User: What kind of surface does this antibody Fv cover on ZapA, a cell division protein from a Bacillota bacterium? These are the sequences, with residues numbered sequentially along each chain.
ZapA: MGEDRNKVNVRIFGEEYTLKGRANPEYIKEIAHYVDAIMQEIKERNPKLASTQVAVLAAVNIADLYFTSRWNEKGWAAREKGDDKPEGGEE
Starting VH and VL: VH: EVQLVESGGGLVQPGGSLRLSCAASGFTFNAYAMNWVRQAPGKGLEWVGFIRTLLGETTTEYSTSVKGRFTISRDNSKNTLYLQMNSLRAEDTAVYYCARGTYPSYFQFWGQGTLVTVSS VL: DIQMTQSPSSLSASVGDRVTITCRASSSVRYLHWYQQKPGKAPKLLIYDASTLRSGVPSRFSGSGSGTDYTLTISSLQPEDFATYYCQQYSSGTITFGQGTKLEIK

Predicted starting complex, target first:
């Protein structure tokens, strides 16, 4: 018998997934919706992208938010205010 | 605990300007789109606009009723959202709510609102 | 801009009644959400993505629909359900609320 785990059905970018984990099912649905929303916005701005490219760019966006949040928490980044990441990277 | 606290509301004359602030705490501020939603006395909810960052690019969107007159900005170092309101009109009289969206879709958390009254 | 029309604009019902509120969009929407607002308070999210109940929302609330037509149902009305209900859409960088439905308890 495995550990007790929640099974949550979600739809992300037109596809169904069953996500398993010990996290609250509402939380799992919220993060799935978050990923779906990012992917939809990326596709809308770049209609010719394949779904795998949209997924990679969504992952890049989430990684950027993660590292930016850690950077701001260190205090030095917050004190150098003009260094927010508003500018795009290379293509 | 997520908290959103609006401030800066008050009485202003038509044609005037006012700046609202929303202090945020209890979450990673820069990871979320932030919204302003207003409600005129006795009326329904009206979305004002949002600010969000996607792939390093920060953008704003506005309802047609305020576009060109209102400006949304944020200061991630202070966890603060702003609404600069210019060329105010009587129909801008409302309670203004700050709301956190799940990447501009729905509004899970709301502040208590701040009243703006535009009257001569 | 996508227009959201709620029906009815107001209604009165008794405790225990089944209540249905509809929300119709002028064109297909990507996301549809429902809020409850009591006098003097900020709105509260009830249902997101058409049918997903937020944690802590009573199971007597349910949502359904897709495309342009959505419904909110309260299966057995309680005195604390007196409020105004709003639908809200998101599509392509725009957000629109319905005009609201005021629910009065007899």
């Amino acid at each position: 018998m495995g550990e007790d785990r929640n099974k949550v059905n979600v739809r992300i970018f037109g596809e169904e997934y069953t996500l398993k984990g010990r996290a609250n099912p509402e939380y799992i649905k919220e993060i799935a919706h978050y990923v779906d929303a990012i992917m939809q916005e990326i596709k809308e701005r770049n209609p010719k992208l394949a779904s795998t490219q949209v997924a990679v760019l969504a992952a890049v966006n989430i990684a950027d938010l993660y590292f930016t949040s850690r950077w701001n928490e260190k205090g030095w980044a917050a004190r150098e205010k003009g260094d927010d990441k508003p500018e795009g990277g290379e293509e | 605990e997520v908290q959103l606290v609006e401030s800066g509301g008050g009485l202003v004359q038509p044609g005037g300007s006012l700046r609202l602030s929303c202090a945020a705490s209890g979450f990673t501020f820069n990871a979320y789109a932030m919204n302003w939603v207003r409600q005129a006395p006795g009326k329904g909810l009206e979305w004002v606009g949002f600010i969000r960052t996607l792939l390093g690019e920060t953008t704003t969107e506005y309802s047609t009723s305020v576009k060109g007159r209102f400006t949304i900005s944020r200061d991630n170092s202070k966890n603060t959202l702003y609404l600069q309101m210019n060329s105010l009109r009587a129909e801008d009289t409302a309670v203004y709510y700050c709301a956190r969206g799940t990447y501009p879709s729905y509004f899970q958390f709301w502040g208590q609102g701040t009243l703006v009254t535009v009257s001569s | 801009d996508i227009q959201m029309t709620q029906s009815p604009s107001s209604l009165s019902a008794s405790v225990g009644d089944r209540v249905t509120i509809t929300c119709r969009a002028s064109s297909s929407v990507r996301y549809l959400h429902w809020y409850q607002q009591k006098p003097g308070k900020a709105p509260k999210l009830l249902i997101y993505d058409a049918s997903t109940l937020r944690s802590g929302v009573p199971s007597r609330f349910s949502g359904s629909g897709s495309g342009t037509d959505y419904t909110l149902t309260i299966s057995s009305l309680q005195p604390e359900d007196f409020a105004t209900y709003y639908c809200q859409q998101y599509s392509s960088g725009t957000i629109t609320f319905g005009q609201g439905t005021k629910l009065e308890i007899k």

Model: It covers a helical surface that mixes charged, aromatic and greasy side chains. On the target, E26, E30, E41 and E44 supply negative charge, K29 and R45 positive charge, H33 and Y34 flat rings, and I42, L57 and L65 greasy patches. In the starting model, VH covers most of this, with its third CDR over H33 and Y34 and its second around E41, R45 and N61. VL reaches E26, D36, Q40 and E44. Both the structures and the verdicts on binding come from computation, not from experiment.

User: The starting design is the first reference. In round one, VL S55 in CDR-L2 becomes arginine, S55R. What does that do to predicted binding?

Model: S55R is predicted to be harmless, neither helping nor hurting, so the reference stays. S55 rests against the target's E26 and bonds to it through its own backbone. R55 still touches E26 but loses that hydrogen bond, and VH Q108 loses its bond to E30. Arginine's positive charge should suit an acidic neighbour, so the likeliest reading is that this gain and those losses offset each other.

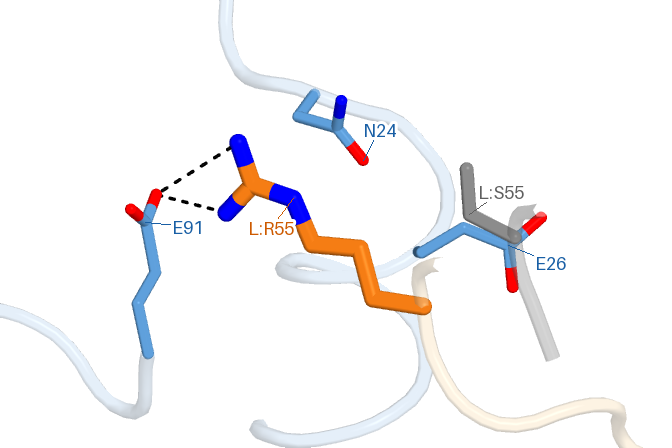
Close-up of VL S55R, with the old side chain gray, the new one orange and target residues N24, E26 and E91 blue. These views use one predicted model apiece and draw its polar contacts as dashes; the description keeps to bonds found in a majority of the models.

User: Round two makes three VL mutations at once: Y48M in the framework, D49L in CDR-L2 and G93N in CDR-L3. How do they fare together?

Model: As a set they are predicted to leave binding unchanged, and none is carried forward. Y48 and D49 make only marginal contacts in the reference, whereas M48 settles against E26 and E30 and L49 against H33. N93 only grazes E41. Meanwhile VH A31 loses its backbone bond to Y34, and VL Y90 its packing on E41. The new greasy contacts probably just pay for what is lost, though the set can't show what each mutation does alone.

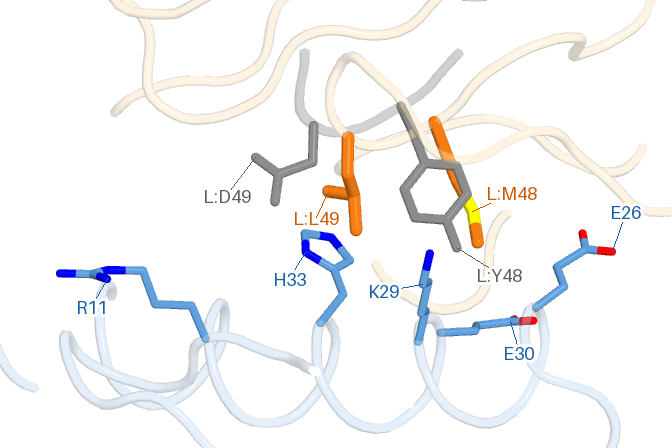
Close-up of VL Y48M and D49L near target residues R11, E26, K29, E30 and H33.

User: Now VH T28 in CDR-H1 becomes glutamine, T28Q. Is that predicted to matter?

Model: No, T28Q is predicted to preserve binding, and the reference keeps its threonine. T28 packs against S69 of the target. The longer, polar Q28 instead uses its side chain to bond with the backbone of L65, and neighbouring A31 moves onto L65 too. One modest contact seems to replace another at the edge of the site.

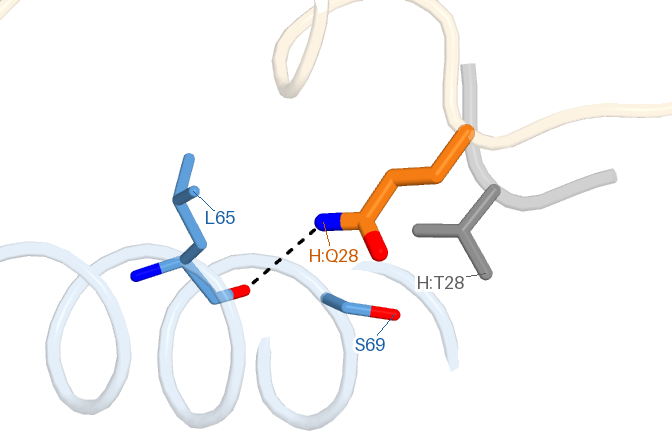
Close-up of VH T28Q beside target residues L65 and S69.

User: In round four, VL R54 in CDR-L2 becomes glutamine, R54Q. What is the verdict?

Model: R54Q is predicted to improve binding, and it joins the reference. The contacts don't explain why. R54 only grazes E26, Q54 only grazes E30, and VL R30 even loses its salt bridge with E44. What can be said is that a positive charge at VL 54 isn't needed in this model, despite the acidic residues nearby.

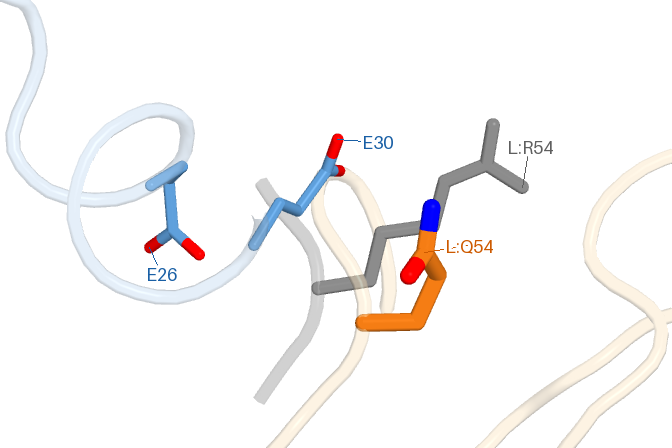
Close-up of VL R54Q near target residues E26 and E30.

User: Round five combines VH Y103I in CDR-H3 with VL Y31K in CDR-L1 and VL L53V in CDR-L2. What happens to the new reference?

Model: The trio is predicted to impair binding, so the reference stands. VH Y103 lies on Y34 and I38, while I103 touches only E41. VL Y31 packs on H33 and A37 and bonds to D36, while K31 keeps just a hydrogen bond to Q40. Position 53 has no steady contact either way. The antibody also shifts, and VH S105 lets go of H33. Losing two aromatic rings from a surface with rings of its own is a plausible cause, but the round can't say which loss counts more.

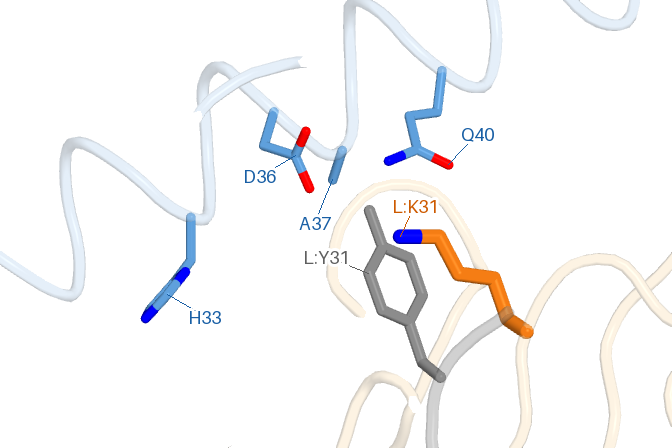
Close-up of VL Y31K with target residues H33, D36, A37 and Q40.

User: Next, VH T53 in CDR-H2 becomes isoleucine, T53I. Does it help or harm?

Model: T53I is predicted to strengthen binding, and it is carried forward. Its own contacts account for little of that: T53 has none that is steady, and I53 only brushes N61. The changes appear around it, where VH Y32 packs on Y34, VH Y103 bonds to N61 and VL R30 pairs with the opposite charge of E41. Those added contacts may underlie the gain, though how the mutation brings them about is unclear.

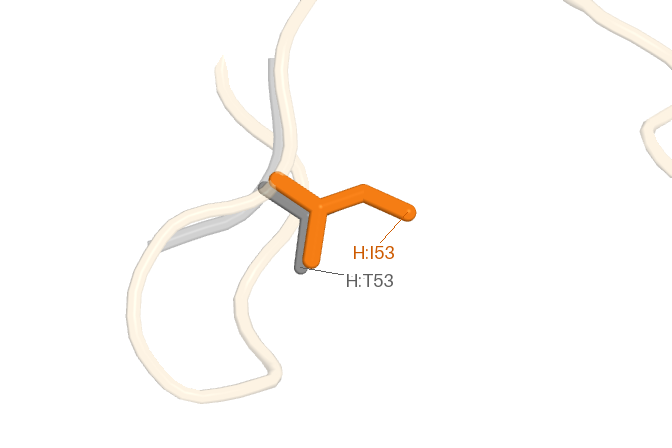
Close-up of VH T53I, where no target residue lies close enough to be drawn.

User: Round seven changes three VH residues: N30I in CDR-H1, and T102N and Y106P in CDR-H3. What is predicted for the set?

Model: Together they are predicted to be helpful, and all three enter the reference. N30 makes only slight contact with the target, whereas I30 packs on L65, T68 and S69. N102 covers H33 as well as Y34, and P106 stays against H33 as Y106 did. The pose shifts, bringing I53 onto L65 and Y103 onto E41, while Y32 leaves Y34. Greasy side chains meeting at L65 are a sensible explanation, but the three mutations were never separated, so none can claim the credit.

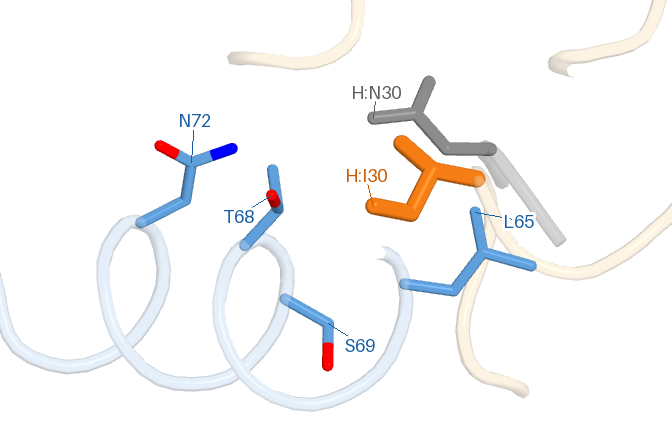
Close-up of VH N30I with target residues L65, T68, S69 and N72.

User: Now VL D49 in CDR-L2 becomes tyrosine, D49Y. How does that compare with the updated reference?

Model: D49Y is predicted to be severely harmful, and it is dropped. In the reference, D49 packs on H33 and bonds to it. With Y49, the model no longer places the antibody reliably, so there are no new contacts to interpret. Size is the likelier problem than the missing charge, since the smaller, uncharged leucine was tolerated here within the round-two set.

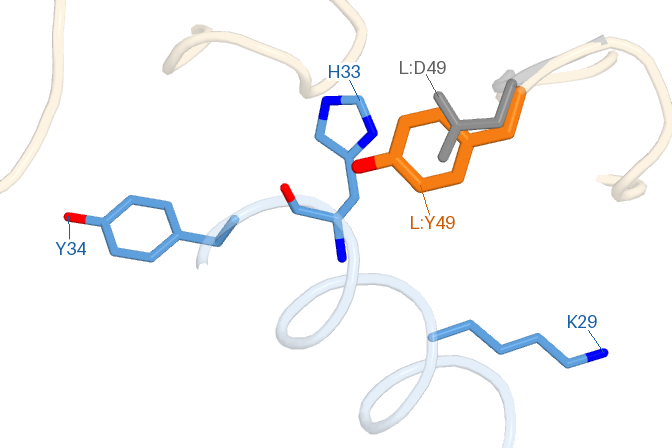
Close-up of VL D49Y, laid onto the earlier design's pose, with target residues K29, H33 and Y34.

User: And S92T, which adds a methyl group to VL S92 in CDR-L3?

Model: Predicted binding holds steady with S92T, and the reference keeps serine. Both residues pack on E44 of the target. Serine and threonine are both small and carry the same hydroxyl, which fits the lack of any effect.

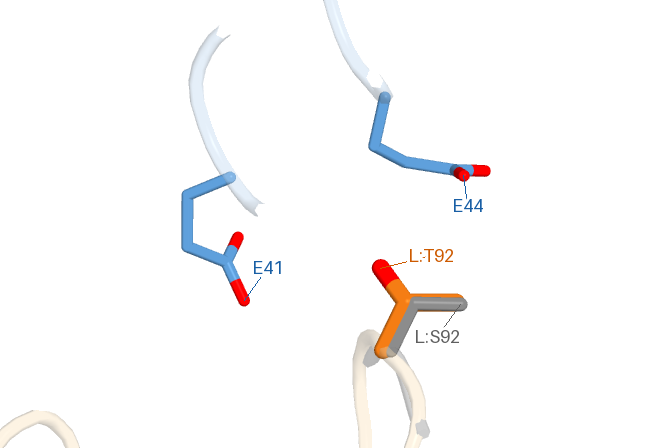
Close-up of VL S92T near target residues E41 and E44.

User: VH L54 in CDR-H2 is next, changed to serine, L54S. What does the model say?

Model: L54S is predicted to weaken binding drastically, so leucine stays. L54 packs on R45 of the target. S54 gives that up for a hydrogen bond to N61, the pose shifts, and three other contacts go: L55 on N61, Y103 with N61, and VL Y90 with E41. A small polar side chain probably can't replace leucine's bulk against the long side chain of R45.

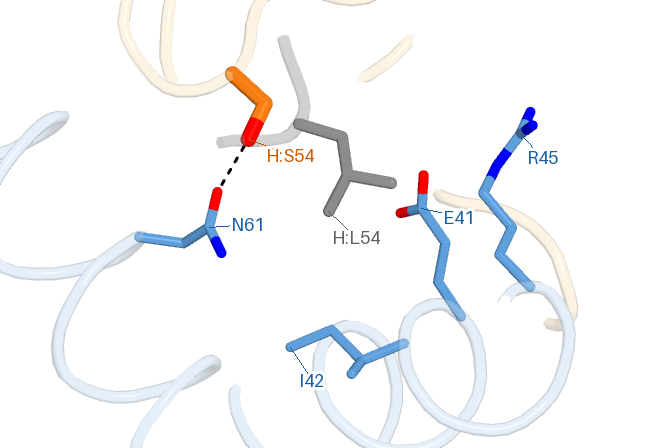
Close-up of VH L54S with target residues E41, I42, R45 and N61.

User: Its neighbour VH L55 is trimmed to alanine, L55A. Is that equally important?

Model: Apparently not: L55A is predicted to be harmless, though it isn't adopted. L55 packs on V60 and N61 and bonds to N61 through its backbone. A55 loses the packing but keeps the backbone bond, which may be the part that matters. Y103 loses its bond to N61 here, while N102 gains one to the backbone of E30.

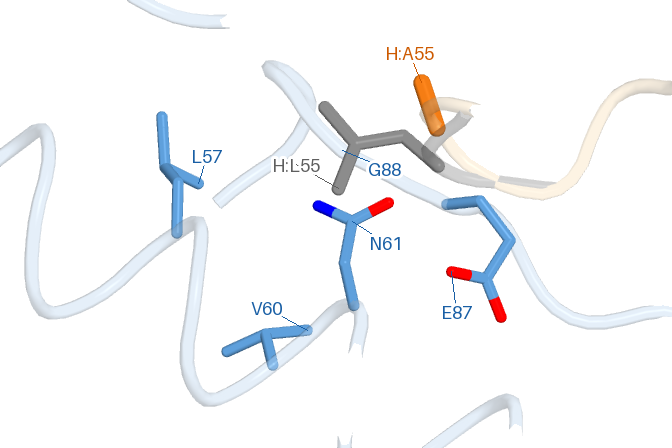
Close-up of VH L55A with target residues L57, V60, N61, E87 and G88.

User: What about enlarging VH A31 in CDR-H1 to isoleucine, A31I?

Model: A31I is predicted to make no difference to binding, and the reference is unchanged. A31 bonds to Y34 through its backbone, and I31 does the same. The added bulk earns no further steady contact, which fits the flat result.

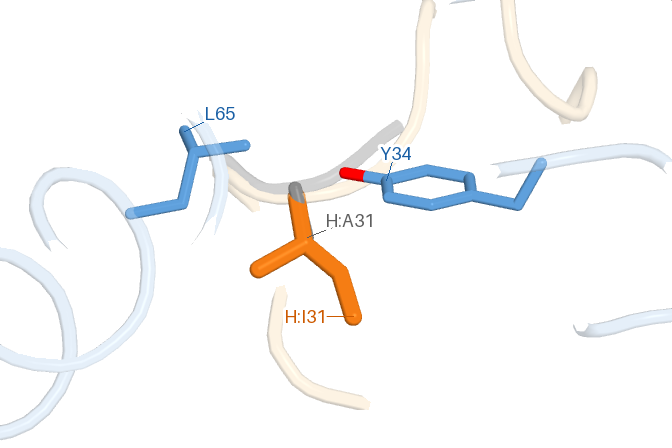
Close-up of VH A31I beside target residues Y34 and L65.

User: Round thirteen returns to VH Y103 in CDR-H3, this time alone, as Y103H. What follows?

Model: Y103H is predicted to impair binding, and tyrosine stays. Y103 packs on Y34, A37, I38 and E41 and bonds to N61. H103 keeps the first three but loses E41 and N61. The pose shifts too, with I53 leaving L65 and VL D49 losing its bond to H33. Histidine is aromatic but smaller, so reach seems to matter as well as the ring. The N61 bond alone is unlikely to decide it, because L55A lost that bond at no predicted cost.

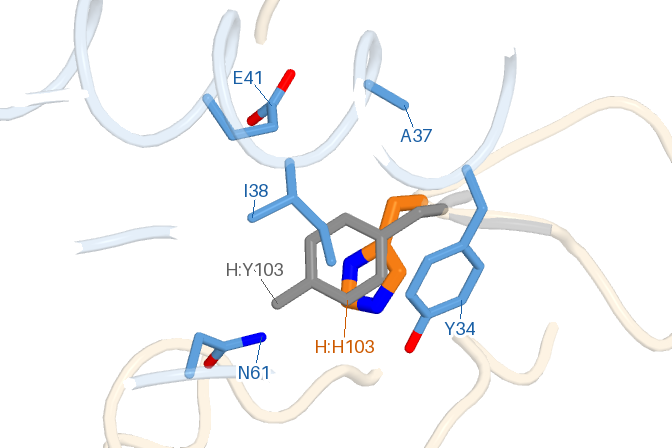
Close-up of VH Y103H with target residues Y34, A37, I38, E41 and N61.

User: Three CDR-H2 mutations in VH then come together: R52I, I53M and L54A. What is the outcome?

Model: The combination is predicted to be harmful, so none is kept. R52 forms a salt bridge with E41, and I52 has no steady contact at all. M53 still packs on L65, as I53 did. A54 only skims R45 and N61, where L54 packed on R45. Losing a charge pair and a greasy side chain together could well explain the drop, but their shares can't be separated.

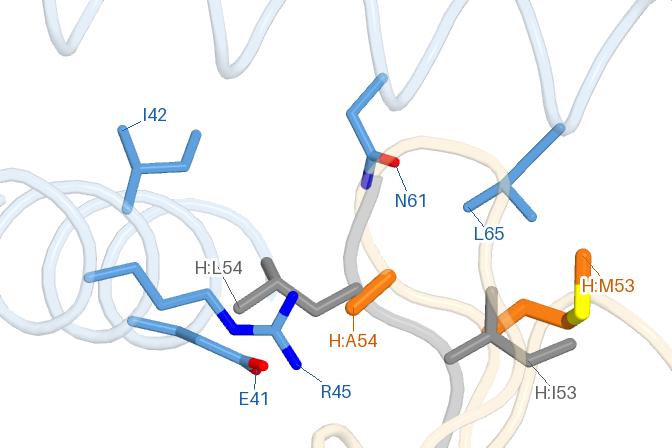
Close-up of VH I53M and L54A with target residues E41, I42, R45, N61 and L65.

User: Back to VL S55, now losing its side chain altogether as S55G. Any effect?

Model: None is predicted: S55G is neutral, and serine remains. S55 packs on E26 and hydrogen-bonds to it, while G55 has only a faint contact there. With S55R neutral as well, this spot seems to add little to predicted binding.

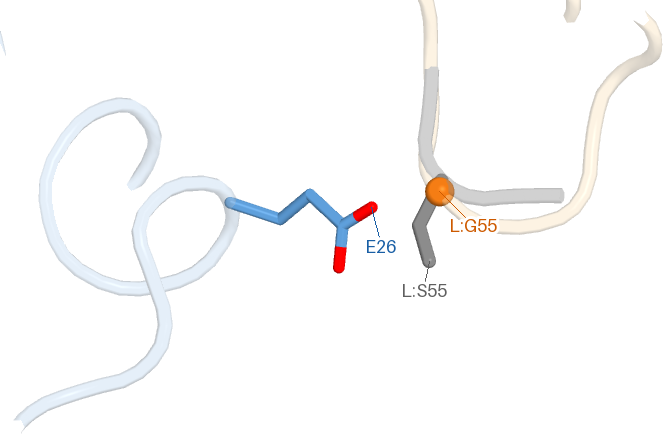
Close-up of VL S55G beside target residue E26.

User: And VH L54 once more, this time to isoleucine, L54I?

Model: L54I is predicted to maintain binding at the same level, so the reference keeps leucine. I54 packs on R45 as L54 does and adds E41, while L55 reaches L57 after a shift in pose. Isoleucine is as greasy and bulky as leucine, which is probably why it serves where serine did not.

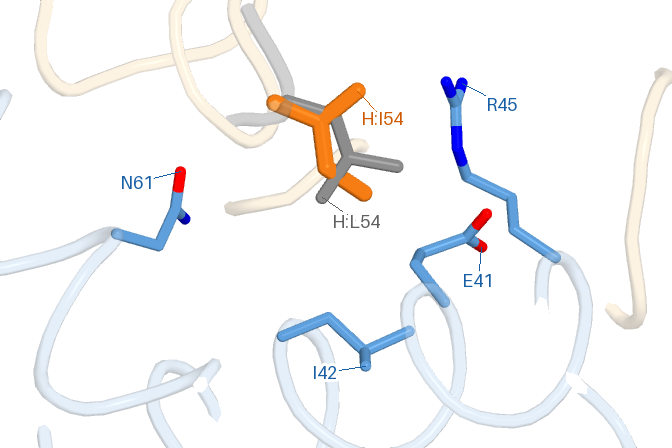
Close-up of VH L54I with target residues E41, I42, R45 and N61.

User: So which design comes out on top?

Model: The best is the round-seven reference: the start plus R54Q in VL and T53I, N30I, T102N and Y106P in VH. It is predicted to bind far better than the start, with a confidently modelled interface, though whether it truly binds is unknown.
Final VH and VL: VH: EVQLVESGGGLVQPGGSLRLSCAASGFTFIAYAMNWVRQAPGKGLEWVGFIRILLGETTTEYSTSVKGRFTISRDNSKNTLYLQMNSLRAEDTAVYYCARGNYPSPFQFWGQGTLVTVSS VL: DIQMTQSPSSLSASVGDRVTITCRASSSVRYLHWYQQKPGKAPKLLIYDASTLQSGVPSRFSGSGSGTDYTLTISSLQPEDFATYYCQQYSSGTITFGQGTKLEIK

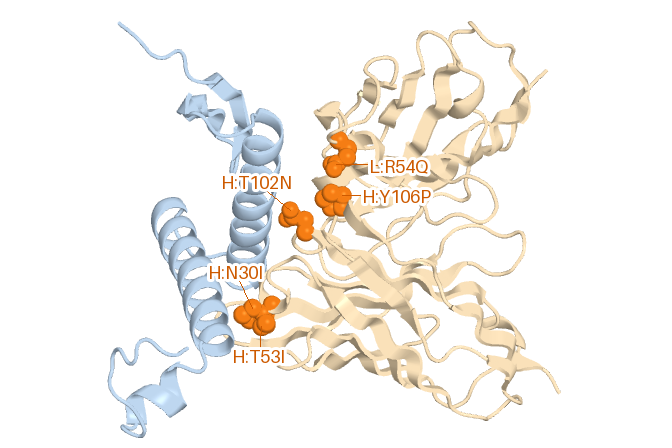
The whole final complex, with ZapA pale blue, the antibody pale orange and the side chains that differ from the start shown as orange spheres.

User: What does this surface of ZapA want from a binder?

Model: The predictions favor a large aromatic at VH 103, where tyrosine spans Y34, A37, I38 and E41 and histidine falls short. They favor a bulky greasy side chain at VH 54 against R45: leucine and isoleucine serve equally, and serine is costly. Greasy residues at VH 53 and VH 30 suit the area around L65, with firmer support for isoleucine at 53, since N30I was tested only in company. Arginine at VH 52, paired with E41, and tyrosine at VL 31, near H33 and D36, look worth keeping, though each was changed only alongside other residues.

Avoid tyrosine at VL 49, against H33, and don't assume that arginine near the acidic residues will help: at VL 54 glutamine is preferred, and at VL 55 arginine gains nothing. VH 28, 31 and 55 and VL 55 and 92 tolerate the single changes tried, so they are gentler places to vary the design.